# Side-chain swaps in a minibinder against vibriobactin-specific isochorismatase

Target, vibriobactin-specific isochorismatase: MIWLDKTRYSAFAGTNLAILLKERNIEEVHLVGVCTDICILHTAVDAYNLGISTVIYANAVASFDAAGHDWALRHFEHTLGATVVK

Starting binder, 63 residues: SEDEFEKQIEKLFDKFPDADPNAALLAVTPNGRVKIALNREEAKAARKEVVEELREAIKELKQ

Here is the predicted structure of the unmutated complex.
């Protein structure tokens, strides 16, 4: 069981996540958690910039802001090319 | 709905990573922790703790 202590919004920032994924030949990450338009967004952007595919589960992410949540889901799909499962 | 959210989390942790050995499941929480499941045993072991932590986070969002 692996827990990483992130220091910024992105799960990649200040952690060895990228190294772990590369070492294990992981090409795709599935994201769940909080908040859709903050931590999930920043993580998805970092994955995109690292060439890692992302899958976002719309019913497994949540936000304080319904509009921000909806915007982020569209952003994932349309701009980042992520798969958004509804 | 909170029930659908928890169901989706449980479903993902129960089936992961049998579907794709080159995929990882990441649970990102507001307290600065990230849970990584790289195989079925890790996902199974983490399921309860992740669900509880995310349930608390969702509860706070509703306040």

The binder extends the target's sheet through backbone hydrogen bonds. Its first strand pairs with the target around Glu28 to Val34, and its second with target Ile2 to Lys6. Its first helix lies against target Tyr57 to Val61, while its second runs past target Met1 and Trp3 toward Phe64.

All structures and binding outcomes here are predictions, with no experimental measurement behind them. Each variant makes its swaps in the running best, initially the starting binder, and is compared with it.

## Gln8Glu

With Gln8Glu, the binder is predicted to hold the target about as tightly as the running best. Both side chains rest against target Asn59 from the first helix, and the added charge finds no partner. The starting binder is retained.

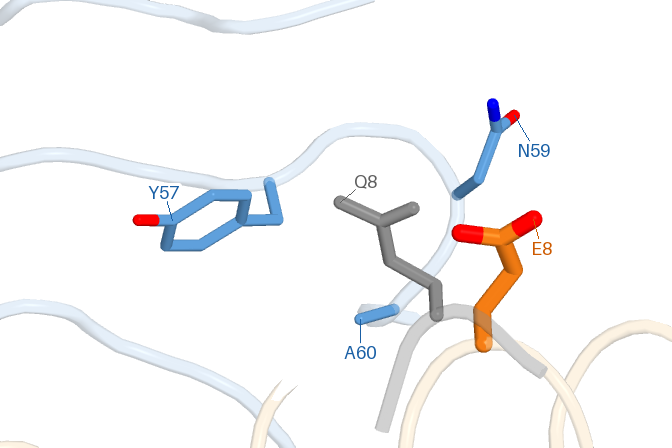
Gln8Glu near target Tyr57, Asn59 and Ala60, with the old side chain gray, the new one orange and target residues blue. Dashes in these pictures mark polar contacts in a single prediction; the text goes by what most predictions agree on, which may be fewer bonds.

## Ala27Trp + Arg33Trp + Glu53Val

For Ala27Trp + Arg33Trp + Glu53Val, the predicted outcome is a loss of affinity. Trp27 meets target Val32, which alanine only grazed, Trp33 replaces arginine against target Trp3, and Val53 gives up a marginal contact there. Meanwhile, binder Phe5 leaves target Ala60 and Val61, and binder Ile9 leaves target Val32. The added bulk may displace the first helix. The swaps are dropped.

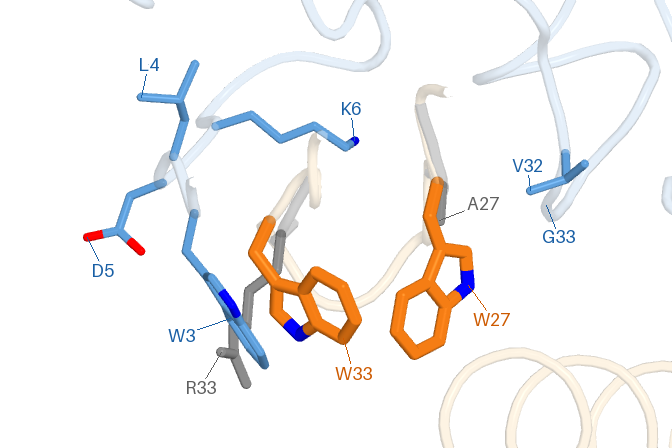
Arg33Trp and Ala27Trp with target Trp3 to Lys6, Val32 and Gly33.

## Asn22Lys

Following Asn22Lys, the modelled complex shows essentially unchanged binding. This loop position keeps its backbone hydrogen bonds to target Glu27 and Glu28, and lysine adds a salt bridge to Glu27. Such pairs often gain little when water competes for the charges. The running best stands.

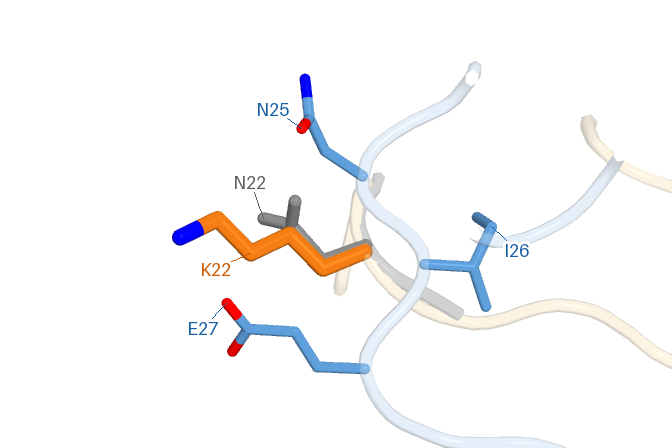
Asn22Lys beside target Asn25, Ile26 and Glu27.

## Lys35Phe

The outcome of Lys35Phe is a predicted gain in binding. In the second strand, lysine lay against target Met1, Ile2 and Trp3, and phenylalanine keeps only Met1 and Trp3. An uncharged aromatic ring probably suits the methionine and indole side chains better than a flexible, charged chain does. This variant becomes the running best.

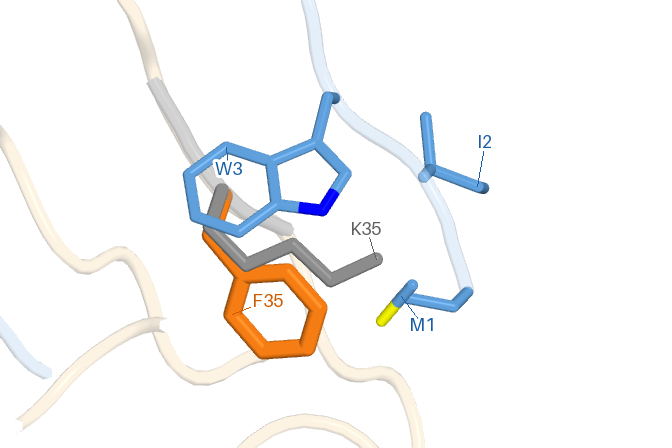
Lys35Phe against target Met1, Ile2 and Trp3.

## Pro21Gly + Ile58Tyr

Pro21Gly + Ile58Tyr yields a tighter predicted binder than the running best. Loop position 21 stays only loosely in touch with target Arg24 and Ile26, while position 58 in the second helix trades target Val34 for Ala62. Binder Asp20 also no longer sits near the like charge of target Glu28. Relief of that repulsion or the tyrosine's new packing could explain the gain. Both swaps are carried forward.

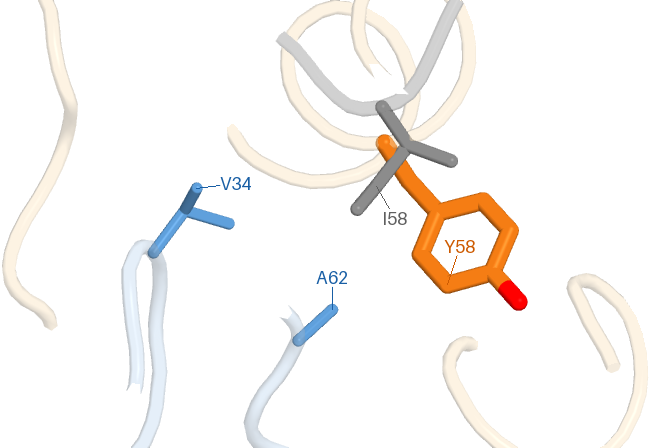
Ile58Tyr near target Val34 and Ala62.

## Leu26Met + Glu42Asp

For Leu26Met + Glu42Asp, the prediction is no real change in affinity. Met26 preserves the first strand's hydrogen bonds and leucine's contacts with target Leu17, Val29 and Leu31, suggesting that either hydrophobic chain fits. Asp42, in the second helix, gains a hydrogen bond to the backbone of target Met1 without evident benefit. Neither swap is kept.

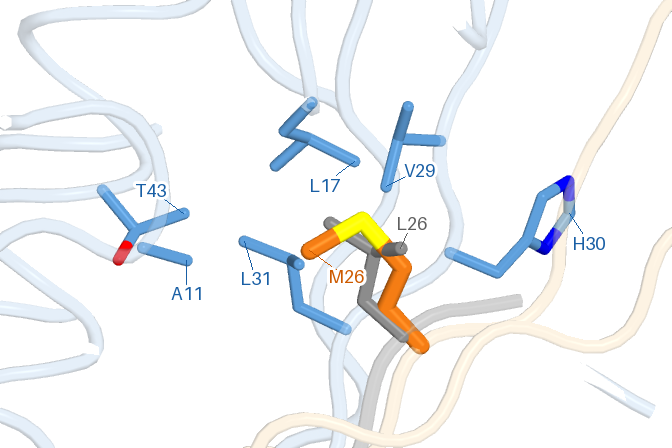
Leu26Met among target residues including Leu17, Val29, Leu31 and Thr43.

## Leu38Val + Leu54Lys + Leu61Asp

Following Leu38Val + Leu54Lys + Leu61Asp, computed binding is severely impaired. All three positions lose steady contact with the target: loop residue 38 with Arg24, and second-helix residues 54 and 61 with Gly33 and with Val34 and Ala62 to Phe64, respectively. Charged groups are probably poor substitutes for leucine on this largely nonpolar surface, although the shortening at 38 may also contribute. The variant is set aside.

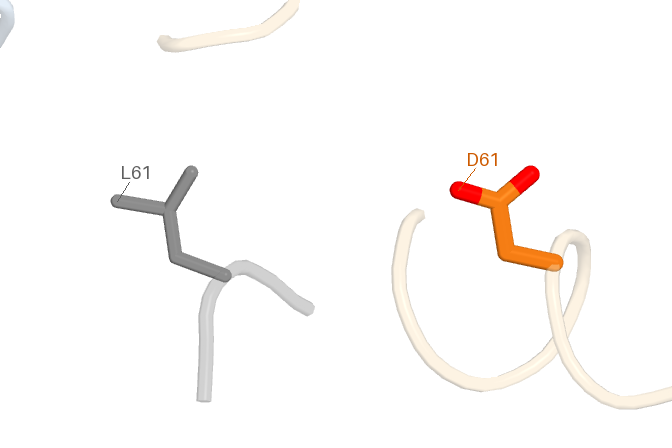
Leu61Asp, with the old binder laid onto the new pose and no target residue close enough to draw.

## Pro17Ser + Ala23Ile + Val50Leu

The expected outcome of Pro17Ser + Ala23Ile + Val50Leu is a loss of binding. Ser17 gives up the loop's faint contact with target His30 and Tyr57, and Ile23, in the first strand, shifts from target Glu28 to His30. In the second helix, Leu50 only brushes target Trp3, which valine sat against. Shape may matter more here than added hydrophobic bulk. The running best is unchanged.

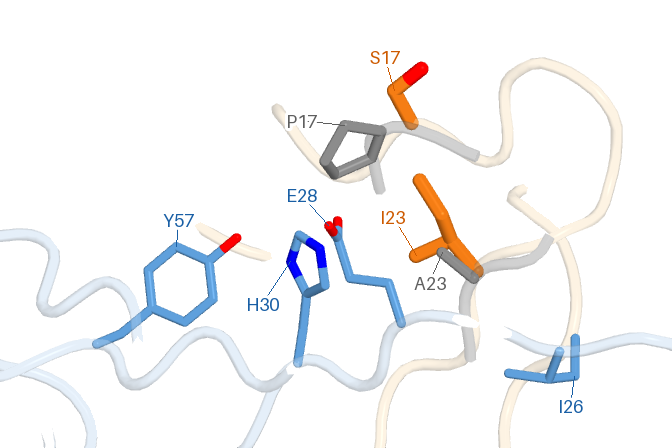
Ala23Ile and Pro17Ser with target Ile26, Glu28, His30 and Tyr57.

## Val28Ile

Val28Ile gives a binder predicted to match the running best. The first strand stays bonded to target Val32 and Val34, and the longer side chain reaches target Cys39 as well as Ile40. The pocket appears to tolerate the extra carbon without rewarding it, and valine stays.

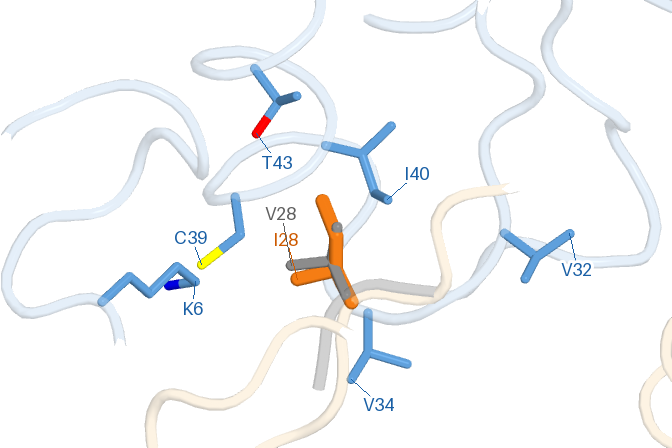
Val28Ile among target residues including Val32, Val34, Cys39 and Ile40.

## Gln8Glu on the updated binder

For Gln8Glu in this background, the predicted outcome is no appreciable change in affinity. Glutamate retains glutamine's contacts with target Asn59 and Ala60, so the site again seems indifferent to amide or acid. Glutamine remains.

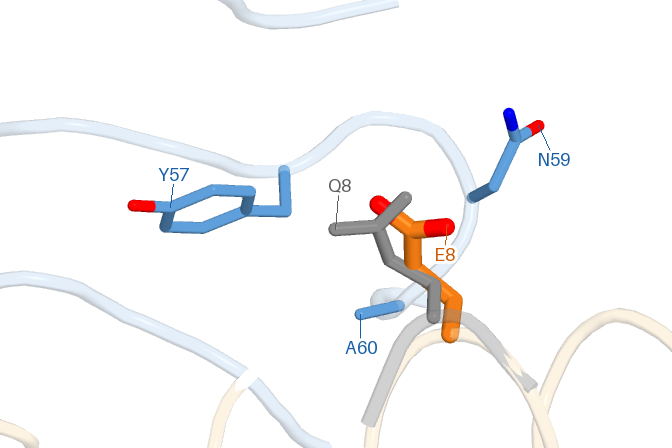
Gln8Glu in the updated binder, near target Tyr57, Asn59 and Ala60.

## Pro30Gly + Glu42Lys + Leu61Gln

Following Pro30Gly + Glu42Lys + Leu61Gln, the modelled complex shows greatly impaired binding. Positions 30 and 42 have only marginal target contacts before and after. Gln61 keeps target Phe64 and gains Cys35 but loses Val34, Ala62 and Ser63. A polar amide may suit that patch poorly, and glycine may loosen the turn between the binder's strands. The swaps are discarded.

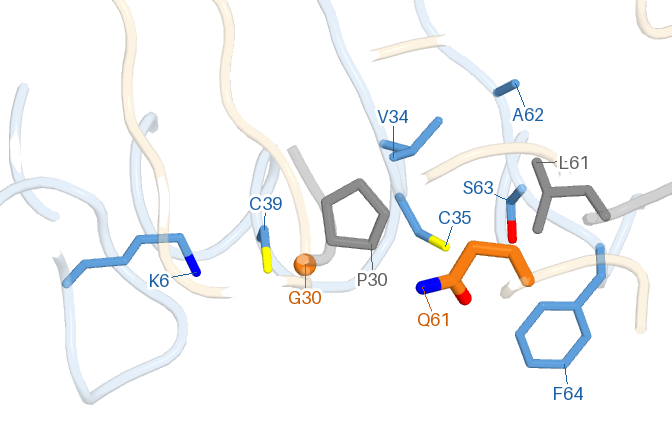
Leu61Gln and Pro30Gly with target Lys6, Val34, Cys35, Cys39 and Ala62 to Phe64.

## Gln8Ile + Leu26Asp + Glu42Val

The outcome of Gln8Ile + Leu26Asp + Glu42Val is a large loss of predicted binding. The variant cannot be placed reliably on the target, so its contacts are unknown. Gln8 lay against target Asn59 and Ala60, and Glu42 grazed target Met1, whereas Leu26 nestled among target Leu17, Val29 and Leu31. Burying a carboxylate there is the likeliest cause, though it is not tested alone. The running best stands.

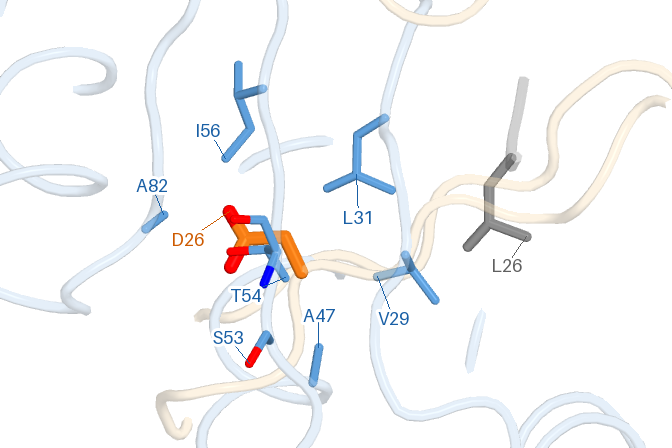
Leu26Asp, with the variant laid onto the earlier design's pose, near target residues including Val29 and Leu31.

## Phe16Asp + Ile36Phe

Phe16Asp + Ile36Phe produces a looser predicted binder than the running best. Asp16 loses the contact that the loop's aromatic ring made with target His30. In the second strand, Phe36 keeps target Ile2, Leu4 and Leu17 and adds Leu20. Either the missing ring at 16 or crowding at 36 could be responsible, and neither swap is retained.

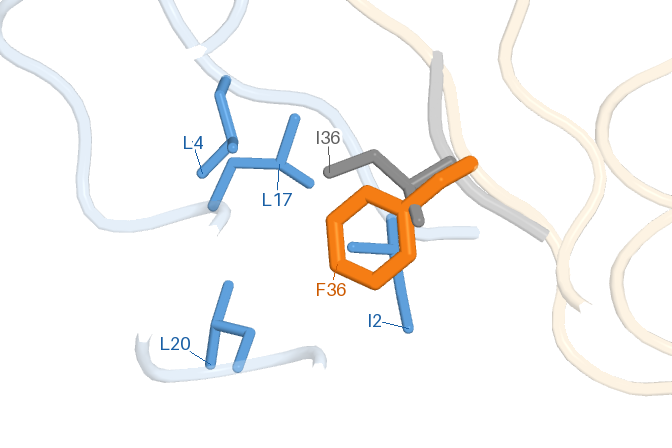
Ile36Phe among target Ile2, Leu4, Leu17 and Leu20.

## Ile36Val + Leu61Ala + Lys62Met

For Ile36Val + Leu61Ala + Lys62Met, the predicted outcome is a gain of affinity. Val36 keeps its backbone bond to target Ile2 and its packing with Leu4 and Leu17, but loses side-chain contact with Ile2. Ala61 largely withdraws from the patch leucine covered, while Met62 settles against target Ser63 and Phe64, where lysine made no lasting contact. Methionine may be taking over the leucine's role at the helix end. All three swaps enter the running best.

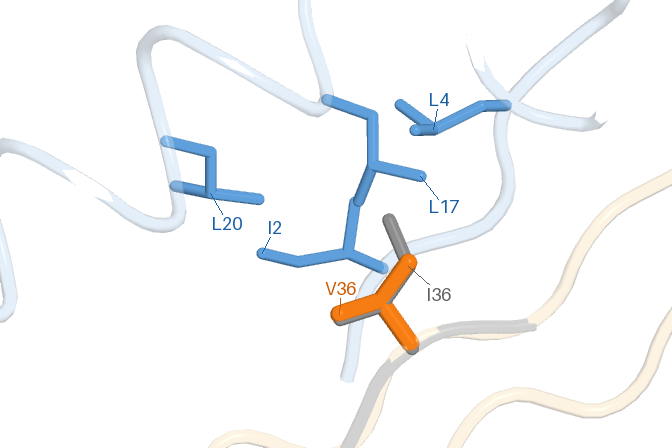
Ile36Val among target Ile2, Leu4, Leu17 and Leu20.

## Gln8Glu + Val34Ile + Phe35Ile

Following Gln8Glu + Val34Ile + Phe35Ile, computed binding is impaired. Glu8 keeps target Asn59 but loses Ala60. In the second strand, Ile34 adds target Leu4 to its contacts with Lys6 and Ala11, and Ile35 still touches target Met1 and Trp3. Gln8Glu was neutral alone, which points toward the strand swaps, perhaps the loss of the flat ring beside Trp3. The variant is dropped.

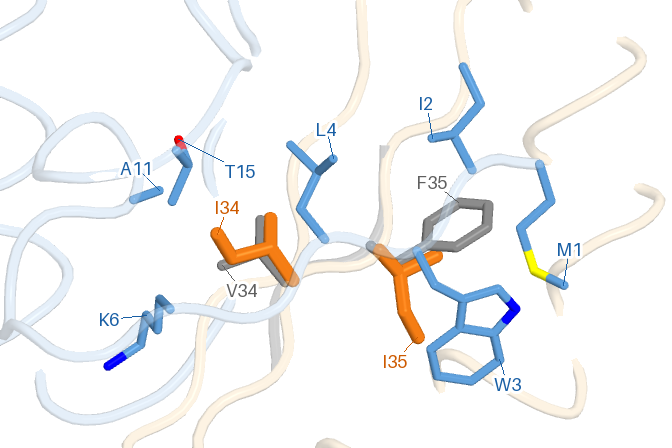
Val34Ile and Phe35Ile with target residues including Met1 to Leu4, Lys6 and Ala11.

## Phe5Tyr + Ala24Gly + Glu49Thr

The modelled outcome of Phe5Tyr + Ala24Gly + Glu49Thr is a large loss of binding. In the first helix, Tyr5 hydrogen-bonds to the backbone of target Gly33 and Ala60, but loses phenylalanine's packing with Gly33, Val34 and Ala62. Gly24 no longer touches target Ile26, and Thr49 lacks glutamate's hydrogen bond to target Trp3. The new bonds may not repay burial of a hydroxyl, and glycine tends to destabilize strands. None is kept.

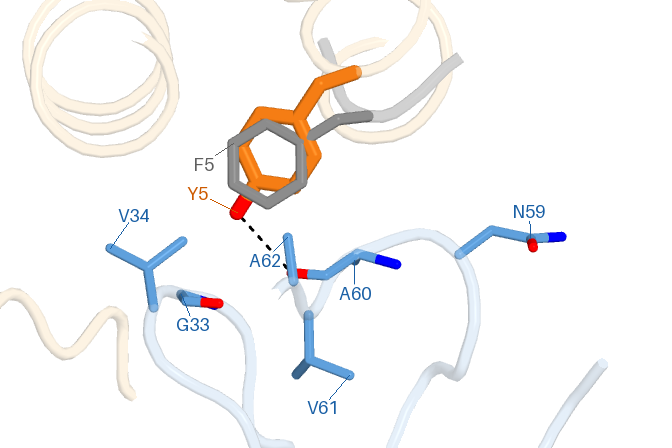
Phe5Tyr with target Gly33, Val34 and Asn59 to Ala62.

## Leu12Ile + Asn22Lys + Thr29Phe

Leu12Ile + Asn22Lys + Thr29Phe gives a tighter predicted binder than the running best. Ile12, in the first helix, adds target Val32 to its contact with Tyr57. Phe29, in the first strand, keeps the backbone hydrogen bond to target Lys6 and brings a ring against Trp3. Lys22 retains the backbone pairing with target Glu27 and Glu28, now without a salt bridge. Since Asn22Lys was neutral earlier, the new nonpolar contacts are the likelier cause. All three swaps are carried forward.

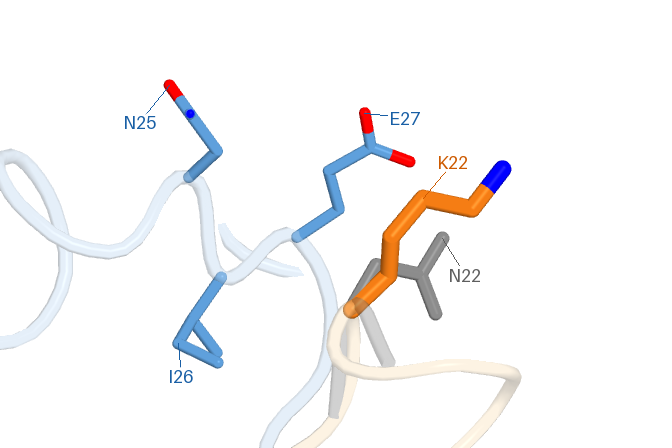
Asn22Lys beside target Asn25, Ile26 and Glu27.

## The resulting design

This last variant is the overall best, predicted to bind far better than the starting binder through a confidently modelled interface. It carries Leu12Ile + Pro21Gly + Asn22Lys + Thr29Phe + Lys35Phe + Ile36Val + Ile58Tyr + Leu61Ala + Lys62Met.

Final binder: SEDEFEKQIEKIFDKFPDADGKAALLAVFPNGRVFVALNREEAKAARKEVVEELREAYKEAMQ

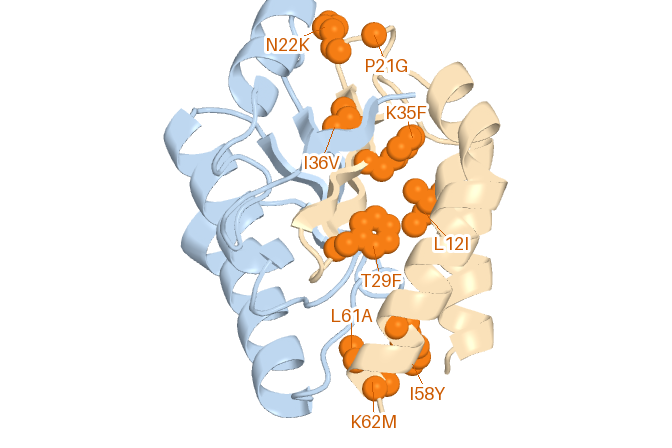
The whole final complex, with the target pale blue, the binder pale orange and side chains that differ from the start as orange spheres.

## What the target wants from a binder

The predictions favor two paired strand edges, bonded through binder positions 22, 24, 26 and 28 and through 32, 34 and 36. These carry modestly sized hydrophobic side chains: leucine or methionine at 26 against target Val29 and Leu31, valine or isoleucine at 28 against target Ile40, and valine at 34 and 36 near target Ala11 and Leu4.

Around target Met1 and Trp3, they favor aromatic rings. Phe35 is the only gain traced to a single swap, and Phe29 arrives in an improved combination. The best design also covers target Val32, His30 and Tyr57 to Ser63 with binder Phe5, Ile12, Phe16, Tyr58 and Met62. Position 61 can be small, at least with methionine beside it.

The predictions argue against charged or polar replacements at binder positions 5, 16, 26, 54 and 61, glycine at 24 or 30, and paired tryptophans at 27 and 33, although each was tried only alongside other swaps. Added charges at 8 or 22 bring no predicted benefit on their own.